Side-chain requirements of a minibinder against Bacteroides faecalis alpha-L-fucosidase

The binder covered a largely hydrophobic surface of alpha-L-fucosidase from Bacteroides faecalis, formed by helices, a short strand and neighbouring loops.

Target sequence, possibly a single domain: MEEFGEMNATITPPRQWNSGTPFGWNSWAAMATKVNYQGAVDVADFIKQELQPNSFENDNTVYIGLDSFWDNFNEEQLIAFARHCKENGQKAGIYWCPFSDWFGNADGFVEGTDQQWKYKDIYLYANGKPRKIESLAVDPTHPGTKLRMKHYIEKFKRWGYTYIN

Starting minibinder, 91 residues: MSRKKLLPISLVIMQVIQTWVKEVTRKTKDPEEVEKAEKAFEKLRKEVLKAKSKEELEKVLEKLENALKSNPQGSEILLKVVKVLLKLLEQ

A model of the two together, with the target as the first chain:
Amino acid sequence: MEEFGEMNATITPPRQWNSGTPFGWNSWAAMATKVNYQGAVDVADFIKQELQPNSFENDNTVYIGLDSFWDNFNEEQLIAFARHCKENGQKAGIYWCPFSDWFGNADGFVEGTDQQWKYKDIYLYANGKPRKIESLAVDPTHPGTKLRMKHYIEKFKRWGYTYIN
Amino acid sequence: MSRKKLLPISLVIMQVIQTWVKEVTRKTKDPEEVEKAEKAFEKLRKEVLKAKSKEELEKVLEKLENALKSNPQGSEILLKVVKVLLKLLEQ
């Protein structure tokens, strides 16, 4: 699954705050659906031990991104991974699609809306049916969609993630 | 070098390939050139995945190094990574 284009625009390299060009690793290219806590830690540690001192001049920024299927981790692992990256001098990121619903629980309450909206209230409908390509489309103009986005962004920040890819 | 250490190297090579494919496809508007680049990099990805020794990974890295040198725009950090990985494999 490719990175969301809007997230590419929000992850701009810091302007001349260090002397190095940033490097990013994302779990999708190498691990796809098999991403897991220990595998991601092993890559983060390899980059810390072998790349950061040898291929990056001082103050290079290193990004480590967990792509789709990061729900293979439990919450404790997600928090621990972000902390581990920070201890390695790395910025952790996480994949999330603000305008998609992959689970299809239409009668479920949308997270962050205090039970004001159900998922069926925020879908984008075409021909009387929720629009679906790979996932159910969520209406980007609905107030429930905006609250959902705020909820998840705040949660990822609380877990220690610094960007959404 | 043990198989355990070759795996992180392979995982980083996969990212180098993916990053470079994204750069090529961002810069060109010719769909035929995009298709050629994607096919070339898929072949390299397959070589990485089937590599079972440091010598096989060295050959893939040498091909990748040559490809990066031929298209230097936006590849400086990627070329540095490839050179470090080659040094690691020589140990």
């Amino acid at each position: 699954m490719e990175e969301f284009g809007e997230m590419n625009a929000t992850i701009t390299p810091p302007r001349q705050w260090n002397s190095g060009t940033p490097f990013g690793w994302n779990s999708w290219a190498a691990m796809a659906t098999k991403v897991n806590y220990q595998g991601a830690v092993d890559v983060a540690d390899f980059i810390k031990q072998e790349l950061q001192p040898n291929s990056f001049e001082n103050d290079n920024t290193v990004y480590i991104g967990l792509d789709s299927f990061w729900d293979n981790f439990n919450e404790e692992q997600l928090i621990a991974f972000a902390r581990h990256c920070k201890e390695n001098g790395q910025k952790a990121g996480i994949y999330w699609c603000p305008f998609s619903d992959w689970f299809g629980n239409a009668d479920g309450f949308v997270e962050g809306t205090d039970q004001q909206w159900k998922y069926k209230d925020i879908y984008l409908y075409a021909n009387g049916k929720p629009r679906k390509i790979e996932s159910l489309a969520v209406d980007p103009t609905h107030p429930g969609t905006k609250l959902r986005m705020k909820h998840y962004i705040e949660k990822f920040k609380r877990w220690g993630y610094t960007y959404i890819n | 070098m043990s198989r355990k250490k070759l795996l992180p190297i392979s995982l980083v090579i996969m990212q180098v390939i993916q990053t470079w494919v994204k750069e090529v496809t961002r810069k060109t508007k010719d769909p035929e050139e995009v298709e050629k680049a994607e096919k070339a990099f898929e072949k390299l990805r397959k070589e990485v995945l089937k590599a079972k020794s440091k010598e096989e990974l060295e050959k893939v890295l040498e091909k990748l190094e040559n490809a990066l040198k031929s298209n230097p725009q936006g590849s400086e950090i990627l070329l540095k990574v490839v050179k470090v990985l080659l040094k690691l494999l020589e140990q």

Binder helix 1 ran from the target's helical Phe46 and Val43 to the strand at Gly24 to Asn26, and on to Ala29 and Ala30. Helix 4 covered the target's Phe23, Phe46, Leu51 and Phe56. All structures and binding outcomes were predicted from modelled interfaces, not measured. Each mutant was built on the best design so far, the current lead, and compared with it. Substitutions always refer to the binder.

1. I77V and V84I altered helix 4, where Ile77 lay against the target's Phe23 and Phe56, and Val84 against Leu51 and Asn54. The predicted binding call was no change, so the starting design remained the lead. Val77 met Thr21 and Phe56, while Ile84 met Leu51 and Ser55, suggesting that similar branched side chains could serve.

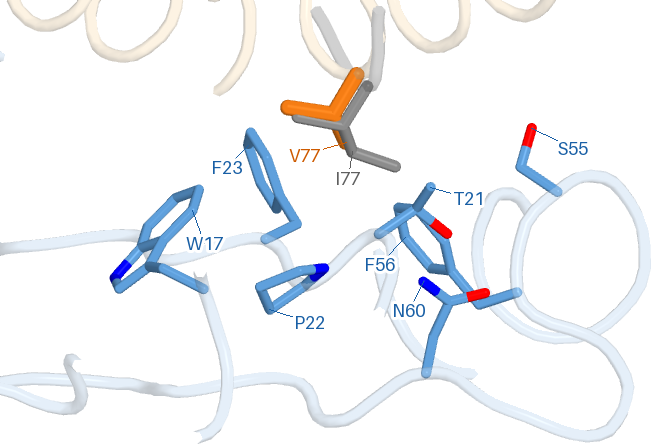
I77V near target Thr21, Phe23 and Phe56, with the old side chain gray, the new one orange and target residues blue. The close-ups each come from a single predicted structure, whose polar contacts are dashed; the text counts only contacts that most of the models share.

2. L78G and L88E replaced helix 4 leucines touching, respectively, the target's Phe23 and its Phe46 and Glu50. Modelled with the target, this mutant seemed a far weaker binder. No reliable pose emerged. Glycine may have removed packing, while glutamate risked repelling Glu50.

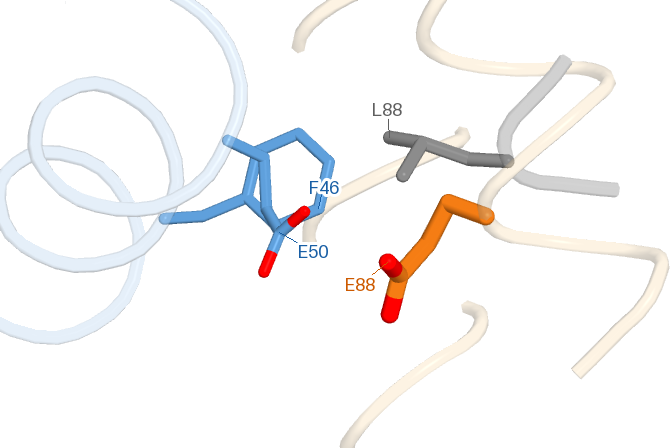
L88E beside target Phe46 and Glu50.

3. I9N and L88M changed residues in helices 1 and 4 that both contacted the target's Phe46. Relative to the current lead, they were predicted to strongly disfavor complex formation. The binder's placement became uncertain, perhaps because polar asparagine and flexible methionine covered the ring poorly.

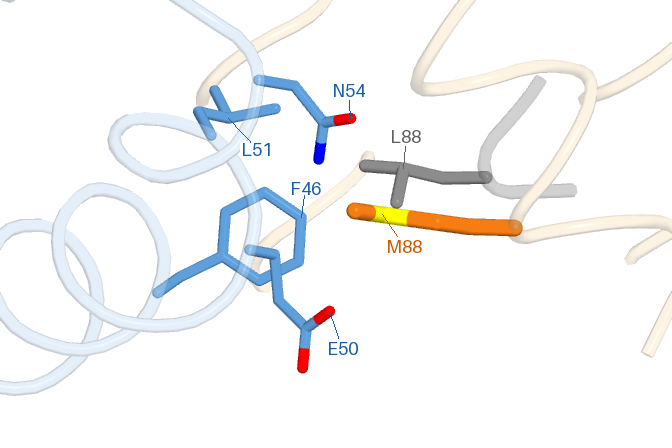
L88M near target Phe46, Glu50 and Leu51.

4. I77V was paired with L85R, at a helix 4 leucine resting on the target's Phe46; Ile77 touched Phe23 and Phe56. The pair greatly impaired predicted binding, leaving no dependable pose. Since mutant 1 had tolerated Val77, arginine's charge in a hydrophobic site was the likelier cause.

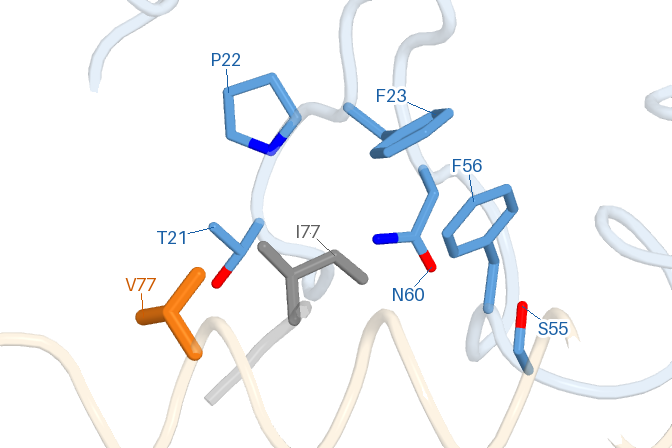
I77V, overlaid on the earlier design's pose, near target Thr21, Phe23 and Phe56.

5. Q15E and K80E introduced two acids. Gln15, in helix 1, lay along the target's Gly24 and Trp25 and hydrogen-bonded to the Asn26 backbone; Lys80, in helix 4, grazed Ser55. The computed call was much worse, with no settled pose. Glutamate lacks glutamine's hydrogen-bond donor, and Glu80 may have repelled the target's Glu57.

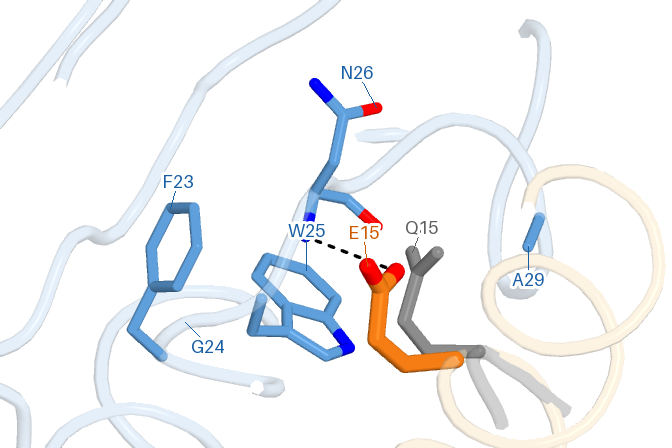
Q15E beside target Gly24, Trp25 and Asn26.

6. L78F and L85G replaced the leucines on the target's Phe23 and Phe46, respectively. The predicted binding call was a large loss, and no convincing complex formed. Phenylalanine may have crowded its site, while glycine could have left a cavity and loosened helix 4.

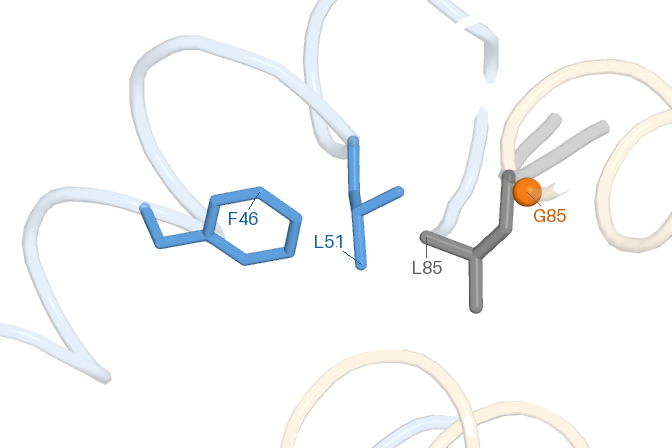
L85G near target Phe46 and Leu51.

7. Q15L and L88N changed the glutamine bonded to the target strand and the leucine against Phe46 and Glu50. The modelled mutant appeared a much weaker binder, and its position was unresolved. Leucine cannot hydrogen-bond through its side chain, and asparagine plausibly offered Phe46 too little nonpolar surface.

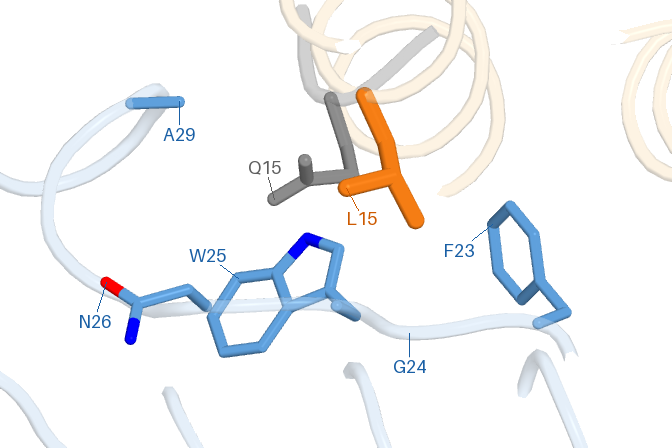
Q15L, overlaid on the earlier design's pose, beside target Trp25 and Asn26.

8. Q15M and R45M replaced the same glutamine and a helix 2 arginine that brushed the target's Ala29. Relative to the current lead, they were predicted to disfavor complex formation. No pose was secure. Methionine approximates glutamine's size without its amide, so the missing hydrogen bond may have mattered.

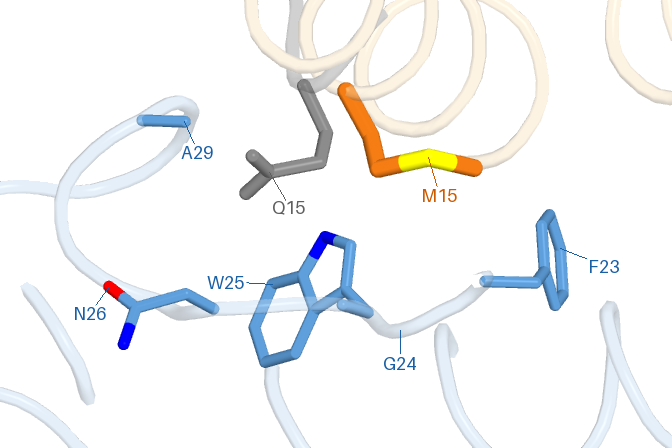
Q15M beside target Gly24, Trp25 and Asn26.

9. M14L and V84G altered helix 1 at the target's Ala30 and helix 4 at Leu51 and Asn54. They severely impaired predicted binding, and the model could not place the binder reliably. Glycine probably uncovered Leu51, although Leu14 may have contributed.

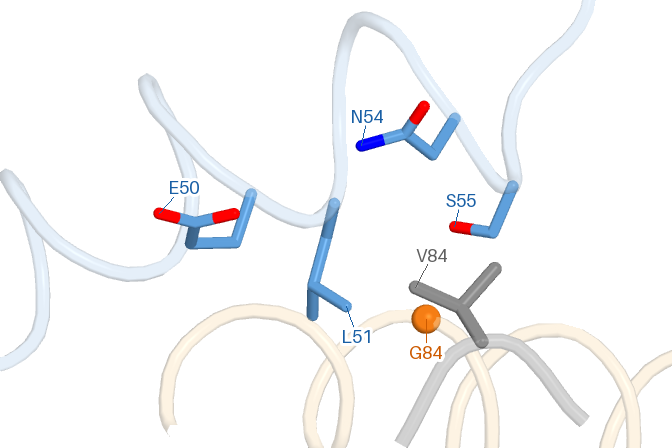
V84G, overlaid on the earlier design's pose, near target Leu51 and Asn54.

10. V12M and K22Y changed helix 1, where Val12 met the target's Phe46 and Lys22 had no lasting contact. The computed call was worse, without a trustworthy pose. Methionine may have been too long for the space beside Phe46.

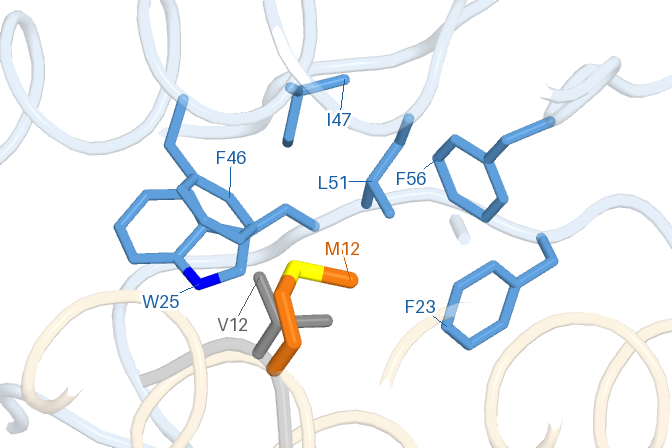
V12M among target Phe23, Trp25 and Phe46.

11. L11Y accompanied Q15R, at the strand-binding glutamine. Leu11, in helix 1, touched the target's Ala30 and Val43 and made a backbone hydrogen bond to Trp25. The predicted binding call was a heavy loss, with no well-defined pose. Two larger side chains may have held helix 1 away from the strand.

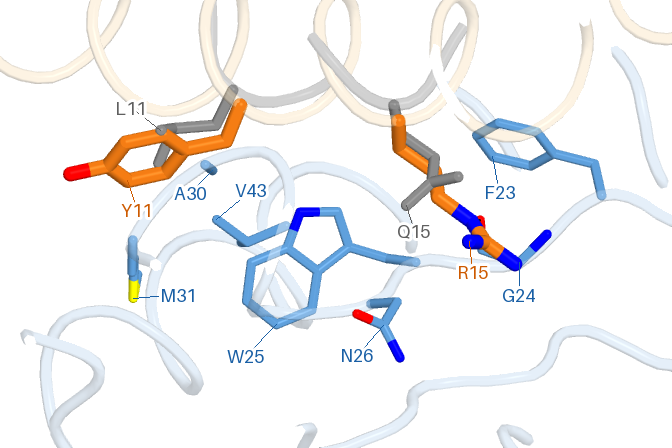
L11Y and Q15R near target Trp25, Asn26, Ala30 and Val43.

12. K22L and R45L replaced a lysine without persistent contacts and the arginine at the edge of the target's Ala29. In the model, this mutant seemed a weaker binder and lacked a reliable pose. Such sparse original contacts did not explain the result.

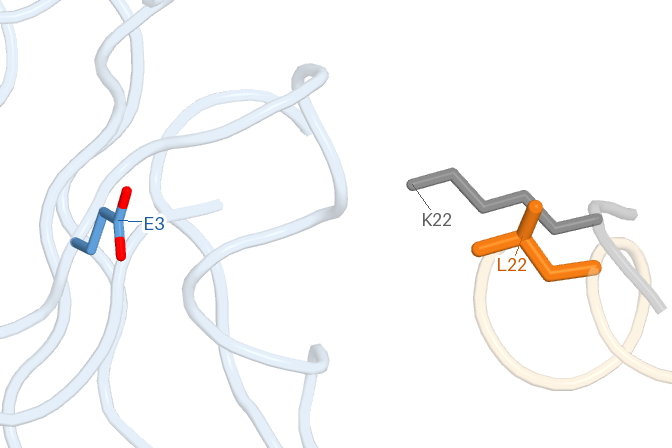
K22L with target Glu3.

13. P8T and T19N altered helix 1, where Pro8 touched the target's Phe46 and Thr19 made no regular contact. They were predicted to favor complex formation, and the mutant became the current lead. Thr8 reached Val43 as well as Phe46, and Asn19 hydrogen-bonded to the Gly24 backbone. Binder Lys4 gained a salt bridge with Asp42, and Lys80 packed against Ser55. Either substitution could have helped, threonine by freeing the helix from proline's constraint or asparagine by engaging the strand.

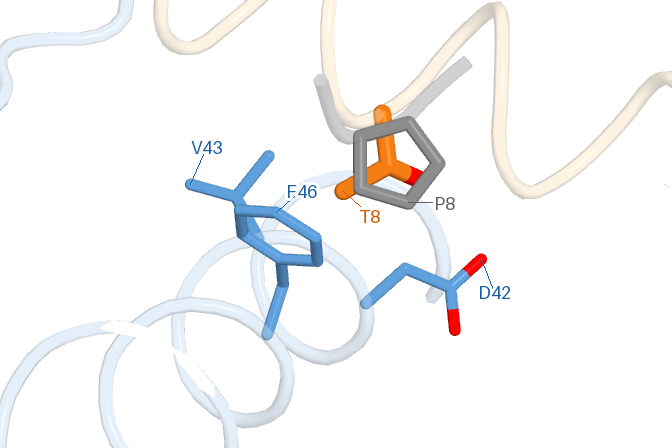
P8T beside target Asp42, Val43 and Phe46.

14. M14L and K27F, added to this lead, changed the methionine on the target's Ala30 and a helix 1 lysine with no stable contact. They impaired predicted binding. Leu14 still met Ala30 and Phe27 found no partner, but binder Arg45 lost a hydrogen bond to the Ala29 backbone, possibly through a local shift.

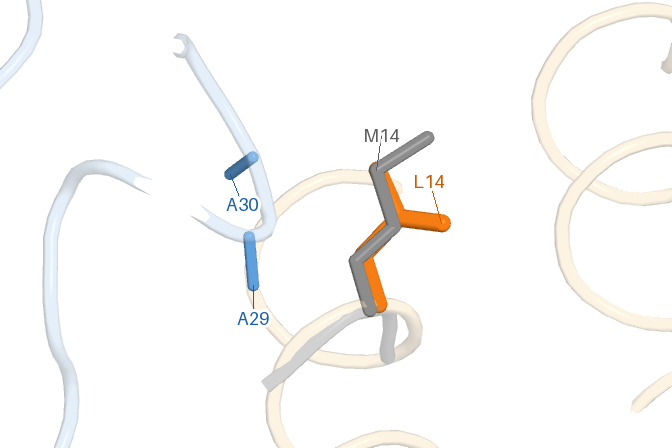
M14L beside target Ala29 and Ala30.

15. M14L was next paired with E76D, in helix 4; Met14 touched the target's Ala30, while Glu76 had no consistent contact. The computed call was worse. Leu14 kept its contact, Asp76 made none, and the Arg45 bond again disappeared. This repetition implicated branched leucine as a poorer fit than methionine, although M14L was never tested alone.

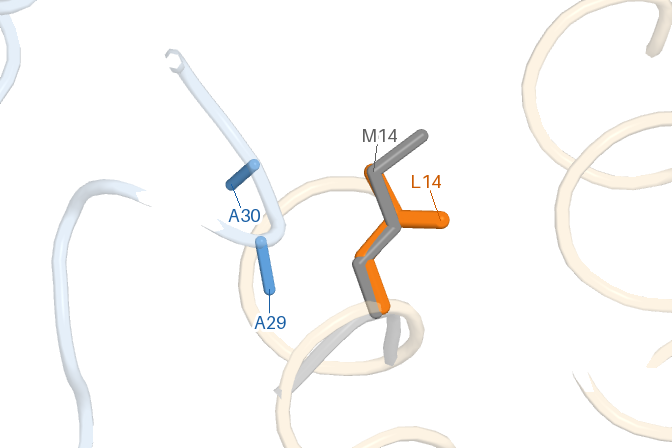
M14L with target Ala29 and Ala30.

16. I77L and K80D altered helix 4. In the current lead, Ile77 touched the target's Thr21 and Phe56, while Lys80 lay on Ser55 and formed a salt bridge with Glu57. The predicted binding call was a large loss. Leu77 met Phe23 and Phe56, and Asp80 only skimmed Phe56. The binder's Asn19–Gly24 bond and Leu78–Phe23 contact also vanished. Charge reversal near Glu57 was a plausible cause, though leucine may also have displaced the helix.

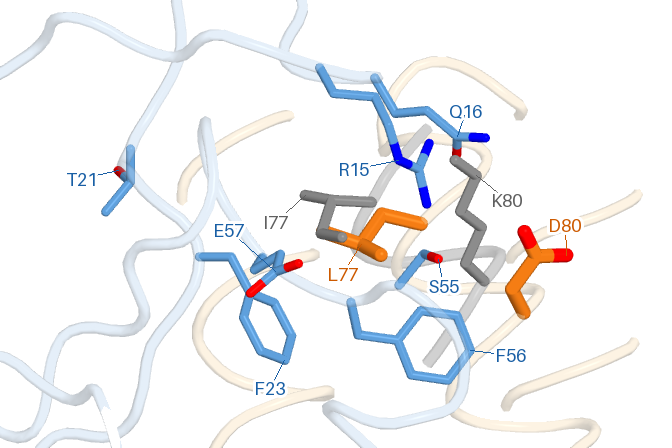
I77L and K80D near target Phe23, Ser55, Phe56 and Glu57.

17. K4R and L11A changed helix 1, where Lys4 packed and paired with the target's Asp42, and Leu11 touched Ala30 and Val43 and bonded to Trp25. The modelled mutant seemed a far stronger binder and became the current lead. Arg4 retained the salt bridge, and Ala11 kept the backbone hydrogen bond while giving up the packing. Binder Thr8 gained contact with Asp42, although Lys5 lost a salt bridge to Glu50. Alanine may have let the helix settle closer, consistent with the loss seen with bulky tyrosine, but arginine's contribution could not be separated.

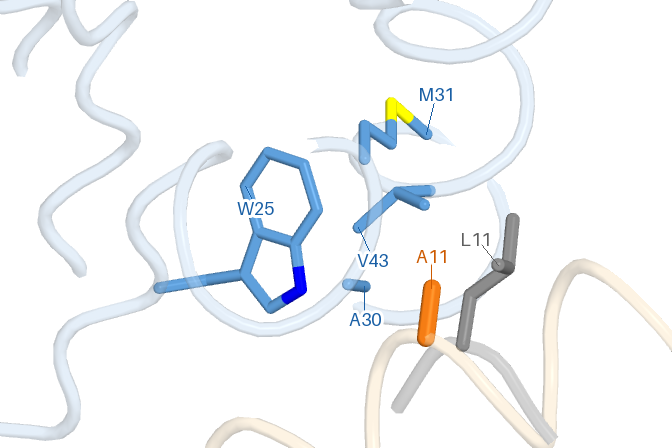
L11A near target Trp25, Ala30 and Val43.

Mutant 17 was the best design overall, carrying K4R, P8T, L11A and T19N. Its modelled interface was confident, and its predicted binding far exceeded that of the starting design.

Final sequence: MSRRKLLTISAVIMQVIQNWVKEVTRKTKDPEEVEKAEKAFEKLRKEVLKAKSKEELEKVLEKLENALKSNPQGSEILLKVVKVLLKLLEQ

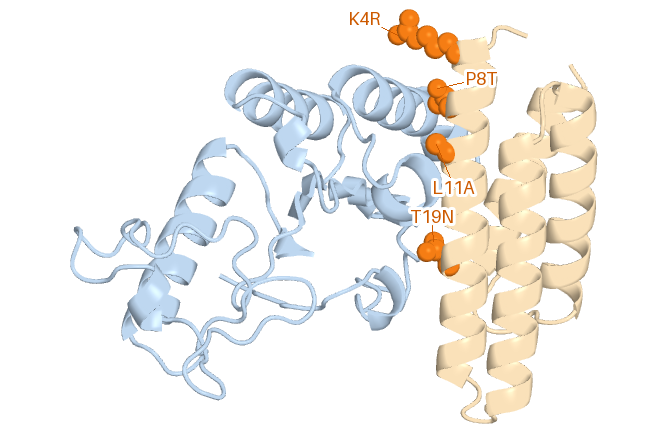
The final complex, with the target pale blue, the binder pale orange and side chains differing from the start as orange spheres.

Because substitutions came in pairs, individual preferences remained inferences. The predictions favored a hydrophobic core: binder Ile9, Val12, Leu85 and Leu88 around the target's Phe46, with Val81 and branched residues at 77 and 84 covering the Leu51 and Phe56 region. Along helix 1, they favored threonine at 8, a small residue at 11, methionine at 14 against Ala29 and Ala30, and glutamine at 15 for the Asn26 backbone. Asn19 was retained, although its Gly24 bond was not evident in the final interface. At the margins, they favored arginine at 4 opposite Asp42 and lysine at 80 beside Ser55. They disfavored glycine, charge or polar amides in place of the core's aliphatic residues, extra bulk at 11 or 12, replacement of Gln15, and an acid at 80.